The target is a DUF4404 family protein from a Leptospiraceae bacterium.

Target sequence: MIQDTISKIEENIKNTQNINDEKKEAILGLINSLKEEVIELSKTNHEDATTVANFTKVSTHEATKSTKDEELLGLSLKGLSQSVTKFEASHPDLVAVVNSICSSLSNSGF

Starting minibinder sequence: SSPEERRLRAELRELERQLREAEAAFAEAQRALREAEAEEERARLRAEADDRESIVLFIIAWYSLIEGQLAQ

Modelled complex:
């Protein structure tokens, strides 16, 4: 289920025509790092890991649309960021990759 | 219960209402996609279904996050 969610994120990014190949490759690298962190988190915090994956999917779906709902994107990214705050001490790499994803998806030209 | 707890529970009730509405809309879009025959029309309907599914997932994710905050 979590891996299916991540695979759908990767498929969406690979197939979109709305971002250039350099940004596509960069975000796919971050998603791969997130996959590793979320799978590890799921061993002890399965529902939290699911929520992180779900917010990532919603965020990337909206960010890769040709016509974006900026308010929905903003709320999705806020949710993604909030979903990992309690793990700042215990899973710093997870928090770092999520912050990088949020920054990337917020940037102009994404 | 605290004012913050009452606010979060009110948000959960509203999200439950929105979830039922979003699930119905997603099911409607899925039915339309299954009935479509033309490839171009199917692509458009698939995009719409994906958008509606994303809204369902958005609501579920926020519900889970708020529910987890109440459990702490």
């Amino acid at each position: 289920m979590i891996q299916d969610t991540i695979s759908k994120i990767e498929e969406n990014i690979k197939n979109t025509q709305n971002i250039n190949d350099e940004k596509k490759e960069a975000i796919l690298g971050l998603i791969n790092s997130l996959k590793e962190e979320v799978i590890e988190l799921s061993k002890t915090n399965h529902e939290d890991a699911t929520t992180v994956a779900n917010f990532t999917k919603v965020s990337t779906h909206e960010a890769t649309k040709s016509t974006k709902d900026e308010e929905l994107l903003g709320l999705s990214l806020k949710g993604l960021s909030q979903s990992v705050t309690k793990f700042e001490a215990s899973h710093p790499d997870l928090v770092a990759v999520v912050n990088s994803i949020c920054s990337s998806l917020s940037n102009s030209g994404f | 219960s605290s004012p913050e707890e009452r606010r979060l529970r009110a948000e959960l009730r509203e999200l439950e209402r929105q979830l039922r509405e979003a699930e119905a809309a997603f099911a409607e879009a899925q039915r339309a996609l299954r009935e479509a025959e033309a490839e171009e029309e199917r692509a458009r309907l698939r995009a719409e279904a994906d958008d509606r599914e994303s809204i369902v997932l958005f609501i579920i994710a926020w519900y889970s996050l708020i529910e987890g905050q109440l459990a702490q």

All structures and effects described here are computed predictions, with no laboratory measurement behind them.

## Mutant 1: A49V

The substitution A49V, in the binder's second helix, is predicted to improve binding greatly. Neither alanine nor valine makes lasting contact with the target. Binder W62 newly rests against target Q82, but the contacts do not readily explain so large a gain. This mutant becomes the parent sequence.

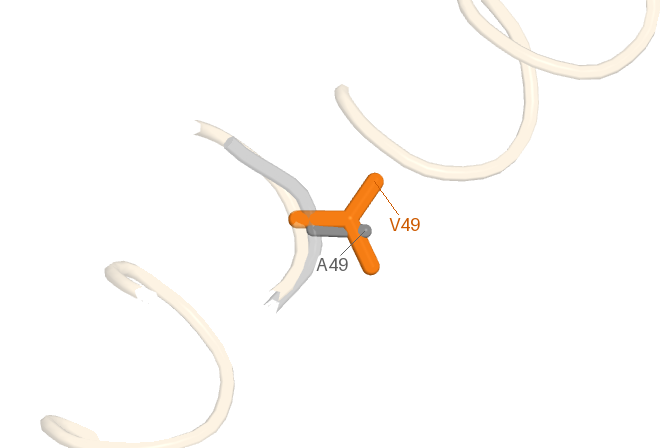
A49V, with the old side chain gray and the new one orange; target residues, blue in close-ups, are too distant to appear. Dashes in these pictures mark polar contacts in a single prediction; the text counts only contacts that most of the models share.

## Mutant 2: S54L, L57D, A61G

Together, S54L, L57D and A61G score far below the parent sequence. Leucine at binder position 54 gives up serine's hydrogen bond to target E62, while aspartate at 57 trades leucine's packing against target N54, K57 and V58 for a backbone hydrogen bond and a salt bridge. Glycine only grazes target F55, where alanine sat closely. Lost nonpolar packing and a more flexible helix may both contribute.

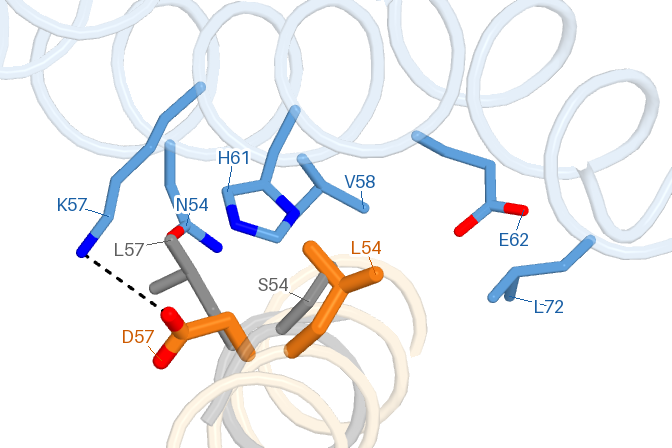
S54L and L57D beside target N54, K57, V58, H61 and E62.

## Mutant 3: D51Y, S54Y, F58S

Combining D51Y, S54Y and F58S brings a large predicted loss, and the binder cannot be placed reliably. In the parent sequence, these second-helix residues supply a salt bridge to target K65, a hydrogen bond to target E62 and packing against target V58, L72, L75 and S76, respectively. The replacements probably preserve little of this chemistry.

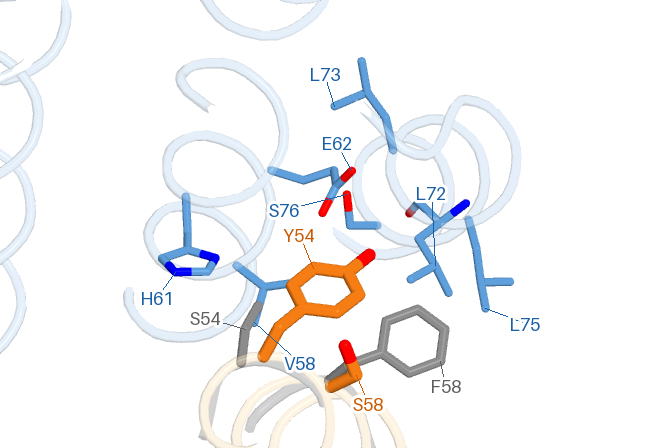
S54Y and F58S with target V58, H61, E62, L72, L75 and S76.

## Mutant 4: F58L

F58L is predicted to be tolerated, scoring about level with the parent sequence, which is retained. Leucine keeps phenylalanine's contacts with target V58, L75 and S76 and exchanges L72 for F55. Binder I55 takes over target L72, and binder W62 hydrogen-bonds to the backbone of target L75. This largely hydrophobic patch apparently does not require an aromatic ring.

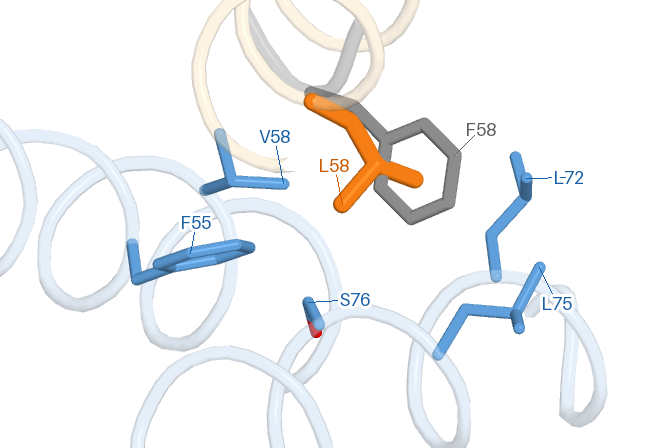
F58L among target F55, V58, L72, L75 and S76.

## Mutant 5: D50N

D50N is predicted to impair binding. Aspartate and asparagine alike only brush target H61 at the edge of the interface, so the contacts leave the loss unexplained, although removing the negative charge may matter.

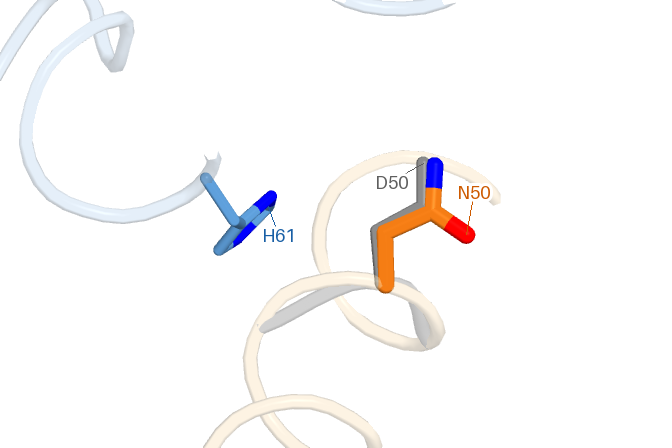
D50N next to target H61.

## Mutant 6: L57Q

With L57Q, the binder is predicted to bind much more weakly. Leucine lies against target N54, K57 and V58, whereas glutamine finds no stable partner, and binder S54 loses its hydrogen bond to target E62. Since the substitution stands alone, it suggests that nonpolar packing at binder position 57 anchors the interface.

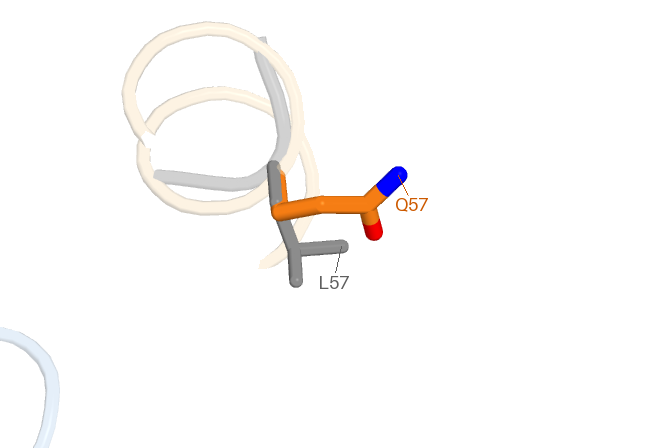
L57Q, with the old binder superposed on the new pose and no target residue near enough to draw.

## Mutant 7: D51N, L57E, L65M

D51N, L57E and L65M are jointly predicted to be very damaging. Asparagine hydrogen-bonds to target D69 in place of aspartate's links to target H61 and K65. Glutamate replaces leucine's packing with a salt bridge to target K57, while methionine keeps the old contacts and adds target T51. As in mutant 2, a new charge pair seems insufficient compensation, though no substitution can be blamed individually.

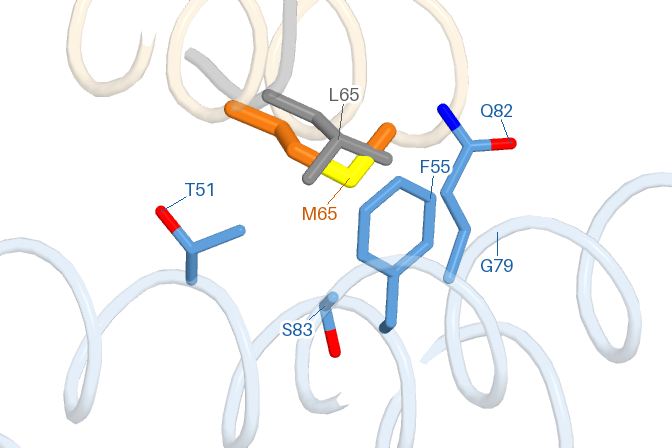
L65M with target T51, F55, G79, Q82 and S83.

## Mutant 8: E53D, L57S, L65H

The mutant carrying E53D, L57S and L65H scores far below the parent sequence and yields no trustworthy complex. Binder E53 has no regular partner, but binder L57 covers the surface around target V58, and binder L65 meets target F55, Q82 and S83. Making both leucines polar plausibly removes too much hydrophobic surface.

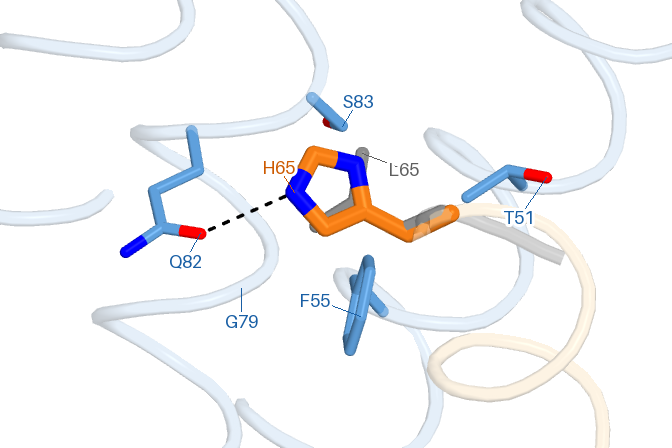
L65H near target T51, F55, G79, Q82 and S83.

## Mutant 9: L57Y, F58W, A61R

Introducing L57Y, F58W and A61R is predicted to impair binding severely, leaving the binder's position uncertain. The original residues fit around target F55 and V58 in the middle of the site. Each replacement is larger, so crowding is a reasonable inference, perhaps compounded by arginine's charge.

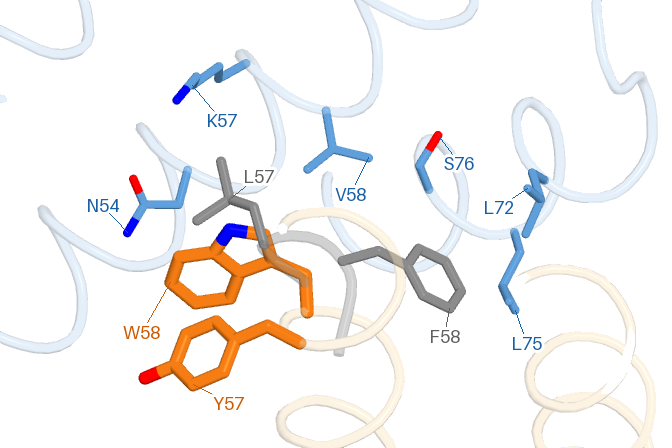
F58W and L57Y with target N54, K57, V58, L72, L75 and S76.

## Mutant 10: A38D

A38D gives a predicted gain and joins A49V in the parent sequence. The position lies in a binder loop, and neither side chain engages the target consistently. The only contact change, loss of the hydrogen bond between binder S54 and target E62, does not account for the improvement.

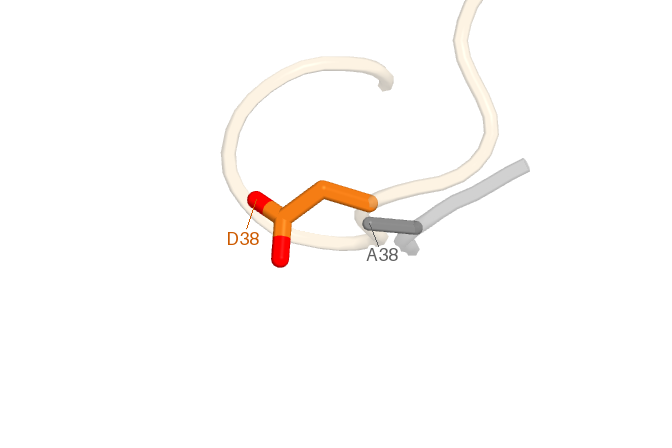
A38D, with no target residue close enough to show.

## Mutant 11: S54Y

S54Y leaves predicted binding essentially unchanged and is not adopted. Tyrosine retains serine's contact with target H61, reaches target K57 and V58, and hydrogen-bonds to target N12. These additions may be offset as binder D51 loses its hydrogen bond to target H61 and binder F58 parts from target V58.

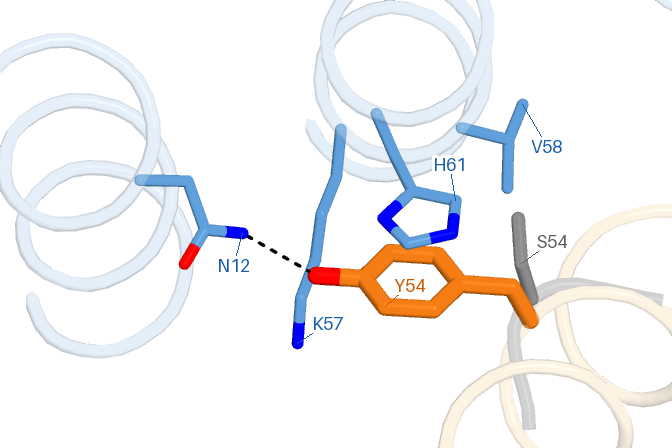
S54Y among target N12, K57, V58 and H61.

## Mutant 12: F58W

On its own, F58W scores below the parent sequence. Tryptophan still meets target V58, L72 and L75, and a hydrogen bond replaces the packing against target S76. The larger ring may simply fit this patch less comfortably than phenylalanine or leucine.

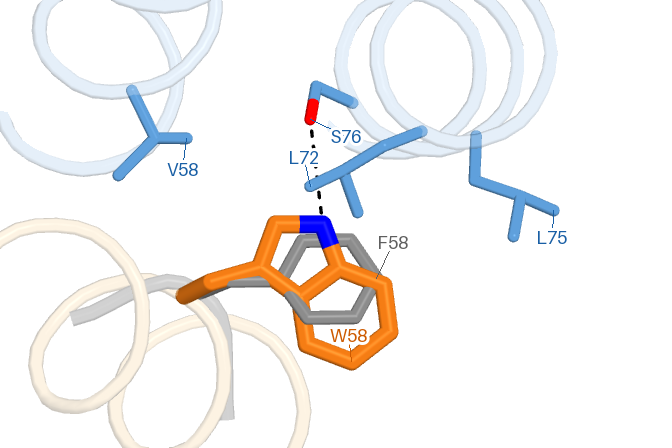
F58W against target V58, L72, L75 and S76.

## Mutant 13: F58R

F58R is predicted to be highly damaging, and no dependable bound arrangement emerges. Phenylalanine's neighbours, target V58, L72 and L75, are nonpolar and cannot neutralize a charge. Burying arginine among them is therefore likely to be costly.

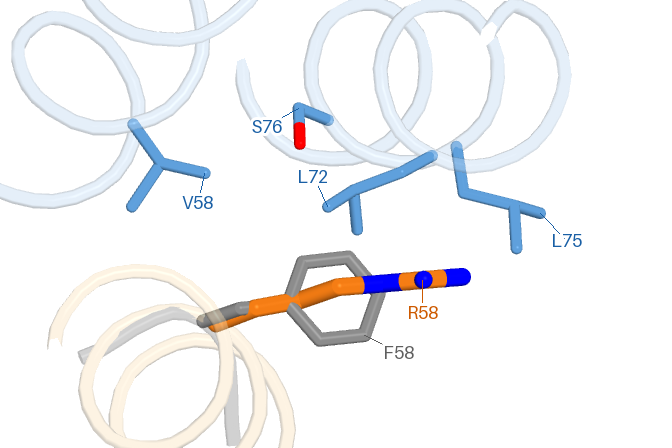
F58R superposed on the parent sequence's pose, with target V58, L72, L75 and S76.

## Mutant 14: D50E, L65P, Q72D

D50E, L65P and Q72D together produce a large predicted loss, with no reliable model of the complex. Binder D50 and Q72 contribute little direct contact, whereas binder L65 sits against target F55, Q82 and S83. Proline, which lacks the backbone hydrogen-bond donor a helix needs, is the likeliest cause, but it is not tested alone.

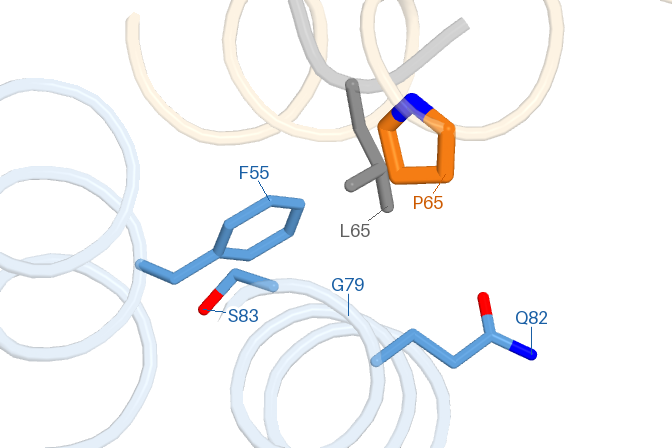
L65P beside target F55, G79, Q82 and S83.

## Mutant 15: F58L, A61S, L65Y

The combination of F58L, A61S and L65Y is predicted to be advantageous, and all three enter the parent sequence. Leucine repeats the rearrangement of mutant 4, including the added contacts of binder I55 and W62. Serine, like alanine, rests on target F55. Tyrosine leaves that ring but stays against target Q82 and S83, adding a hydrogen bond to Q82, and binder S54 regains its bond to target E62. F58L alone was neutral in an earlier background, so the gain may depend on its companions or on the combination.

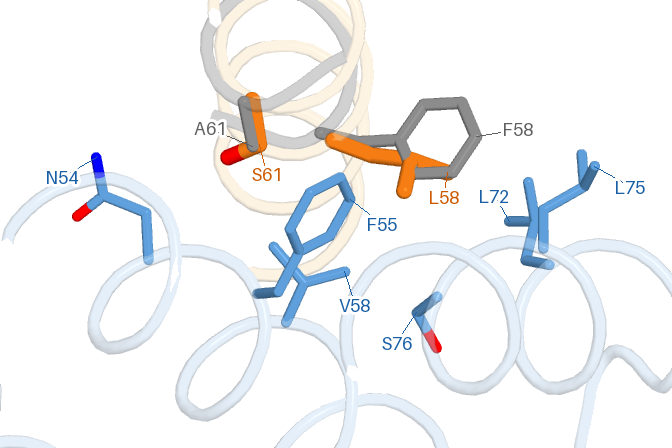
F58L and A61S with target N54, F55, V58, L72, L75 and S76.

## Mutant 16: L58H

The L58H mutant is predicted to bind more weakly. Histidine keeps target V58, L75 and S76 but loses F55. Binder S54 and W62 also lose their hydrogen bonds, and binder I55 releases target L72. A polar ring seems less suited to this patch than leucine.

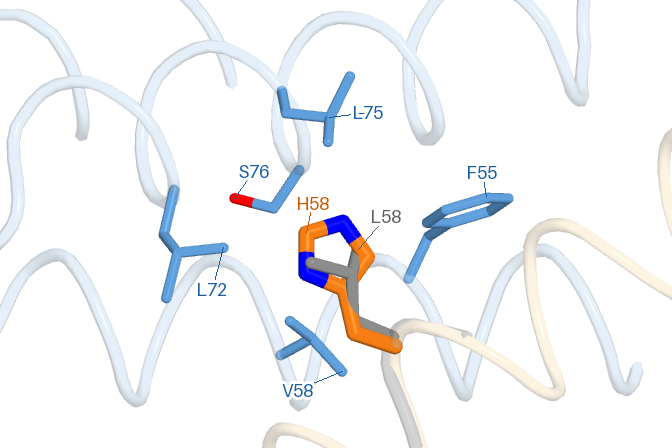
L58H amid target F55, V58, L72, L75 and S76.

## Mutant 17: L58V, W62Y, Y65H

Applied together, L58V, W62Y and Y65H are predicted to impair binding greatly, and the binding geometry is left unresolved. In the parent sequence, tryptophan spans target F55, K78 and G79 and bonds to the backbone of target L75, flanked by binder L58 and Y65. Shrinking all three side chains may leave this surface poorly filled.

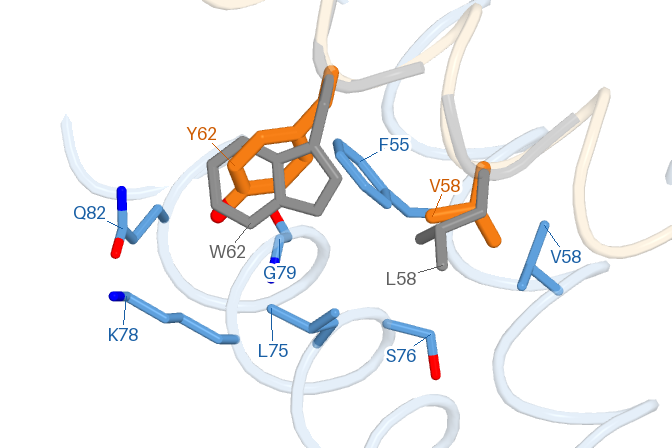
W62Y and L58V superposed on the parent sequence's pose, with target F55, V58, L75, K78 and G79.

## Mutant 18: F26Y, R44E, Y65L

F26Y, R44E and Y65L are collectively predicted to be neutral, so the parent sequence stands. Binder positions 26 and 44, in the first and second helices, form no persistent target contacts before or after. Leucine forfeits tyrosine's hydrogen bond to target Q82 but recovers target F55, while binder W62 gains contact with target Q82. Tyrosine thus appears dispensable, unless the other substitutions mask its loss.

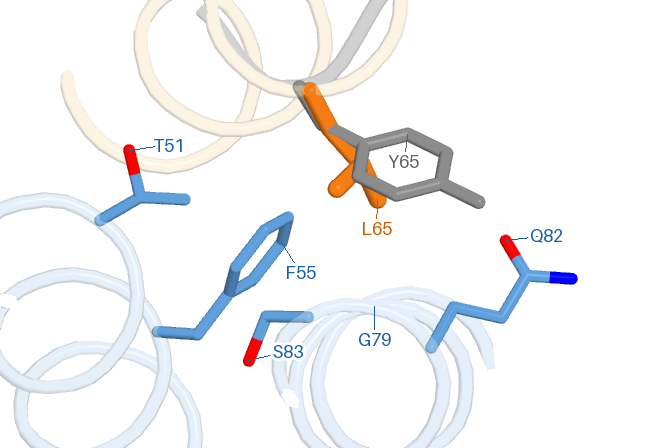
Y65L with target T51, F55, G79, Q82 and S83.

## The resulting design and the target's preferences

The best design is mutant 15, which carries A38D, A49V, F58L, A61S and L65Y and is predicted to bind much more tightly than the starting minibinder.

Final sequence: SSPEERRLRAELRELERQLREAEAAFAEAQRALREAEDEEERARLRAEVDDRESIVLLIISWYSYIEGQLAQ

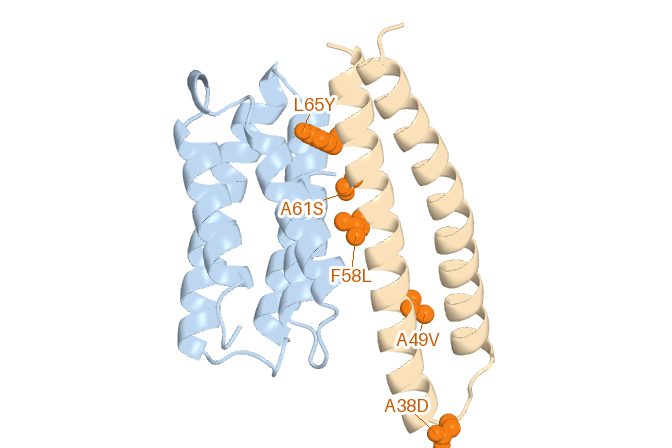
The final complex, with the target pale blue, the binder pale orange and side chains that differ from the start as orange spheres.

The predictions favor a binder helix that presents a hydrophobic face to target F55, V58, L72 and L75. On the binder, that means leucine at 57, leucine or phenylalanine at 58, and tyrosine or leucine at 65, supported by isoleucine at 55. Tryptophan at 62 and a small alanine or serine at 61 complete the face, although these positions are varied only in combinations. At the polar edge, binder D51 pairs with target H61 and K65, binder position 54 accepts serine or tyrosine, and aspartate is preferred to asparagine at 50. Binder V49 and D38 are also favored, for reasons the contacts do not reveal.

The predictions argue against glutamine at binder position 57 and against arginine, histidine or tryptophan at 58. With less certainty, because the evidence comes from combined substitutions, they also discourage acidic residues or serine at 57, glycine or proline within the binding helix, and enlarging or shrinking several central side chains at once.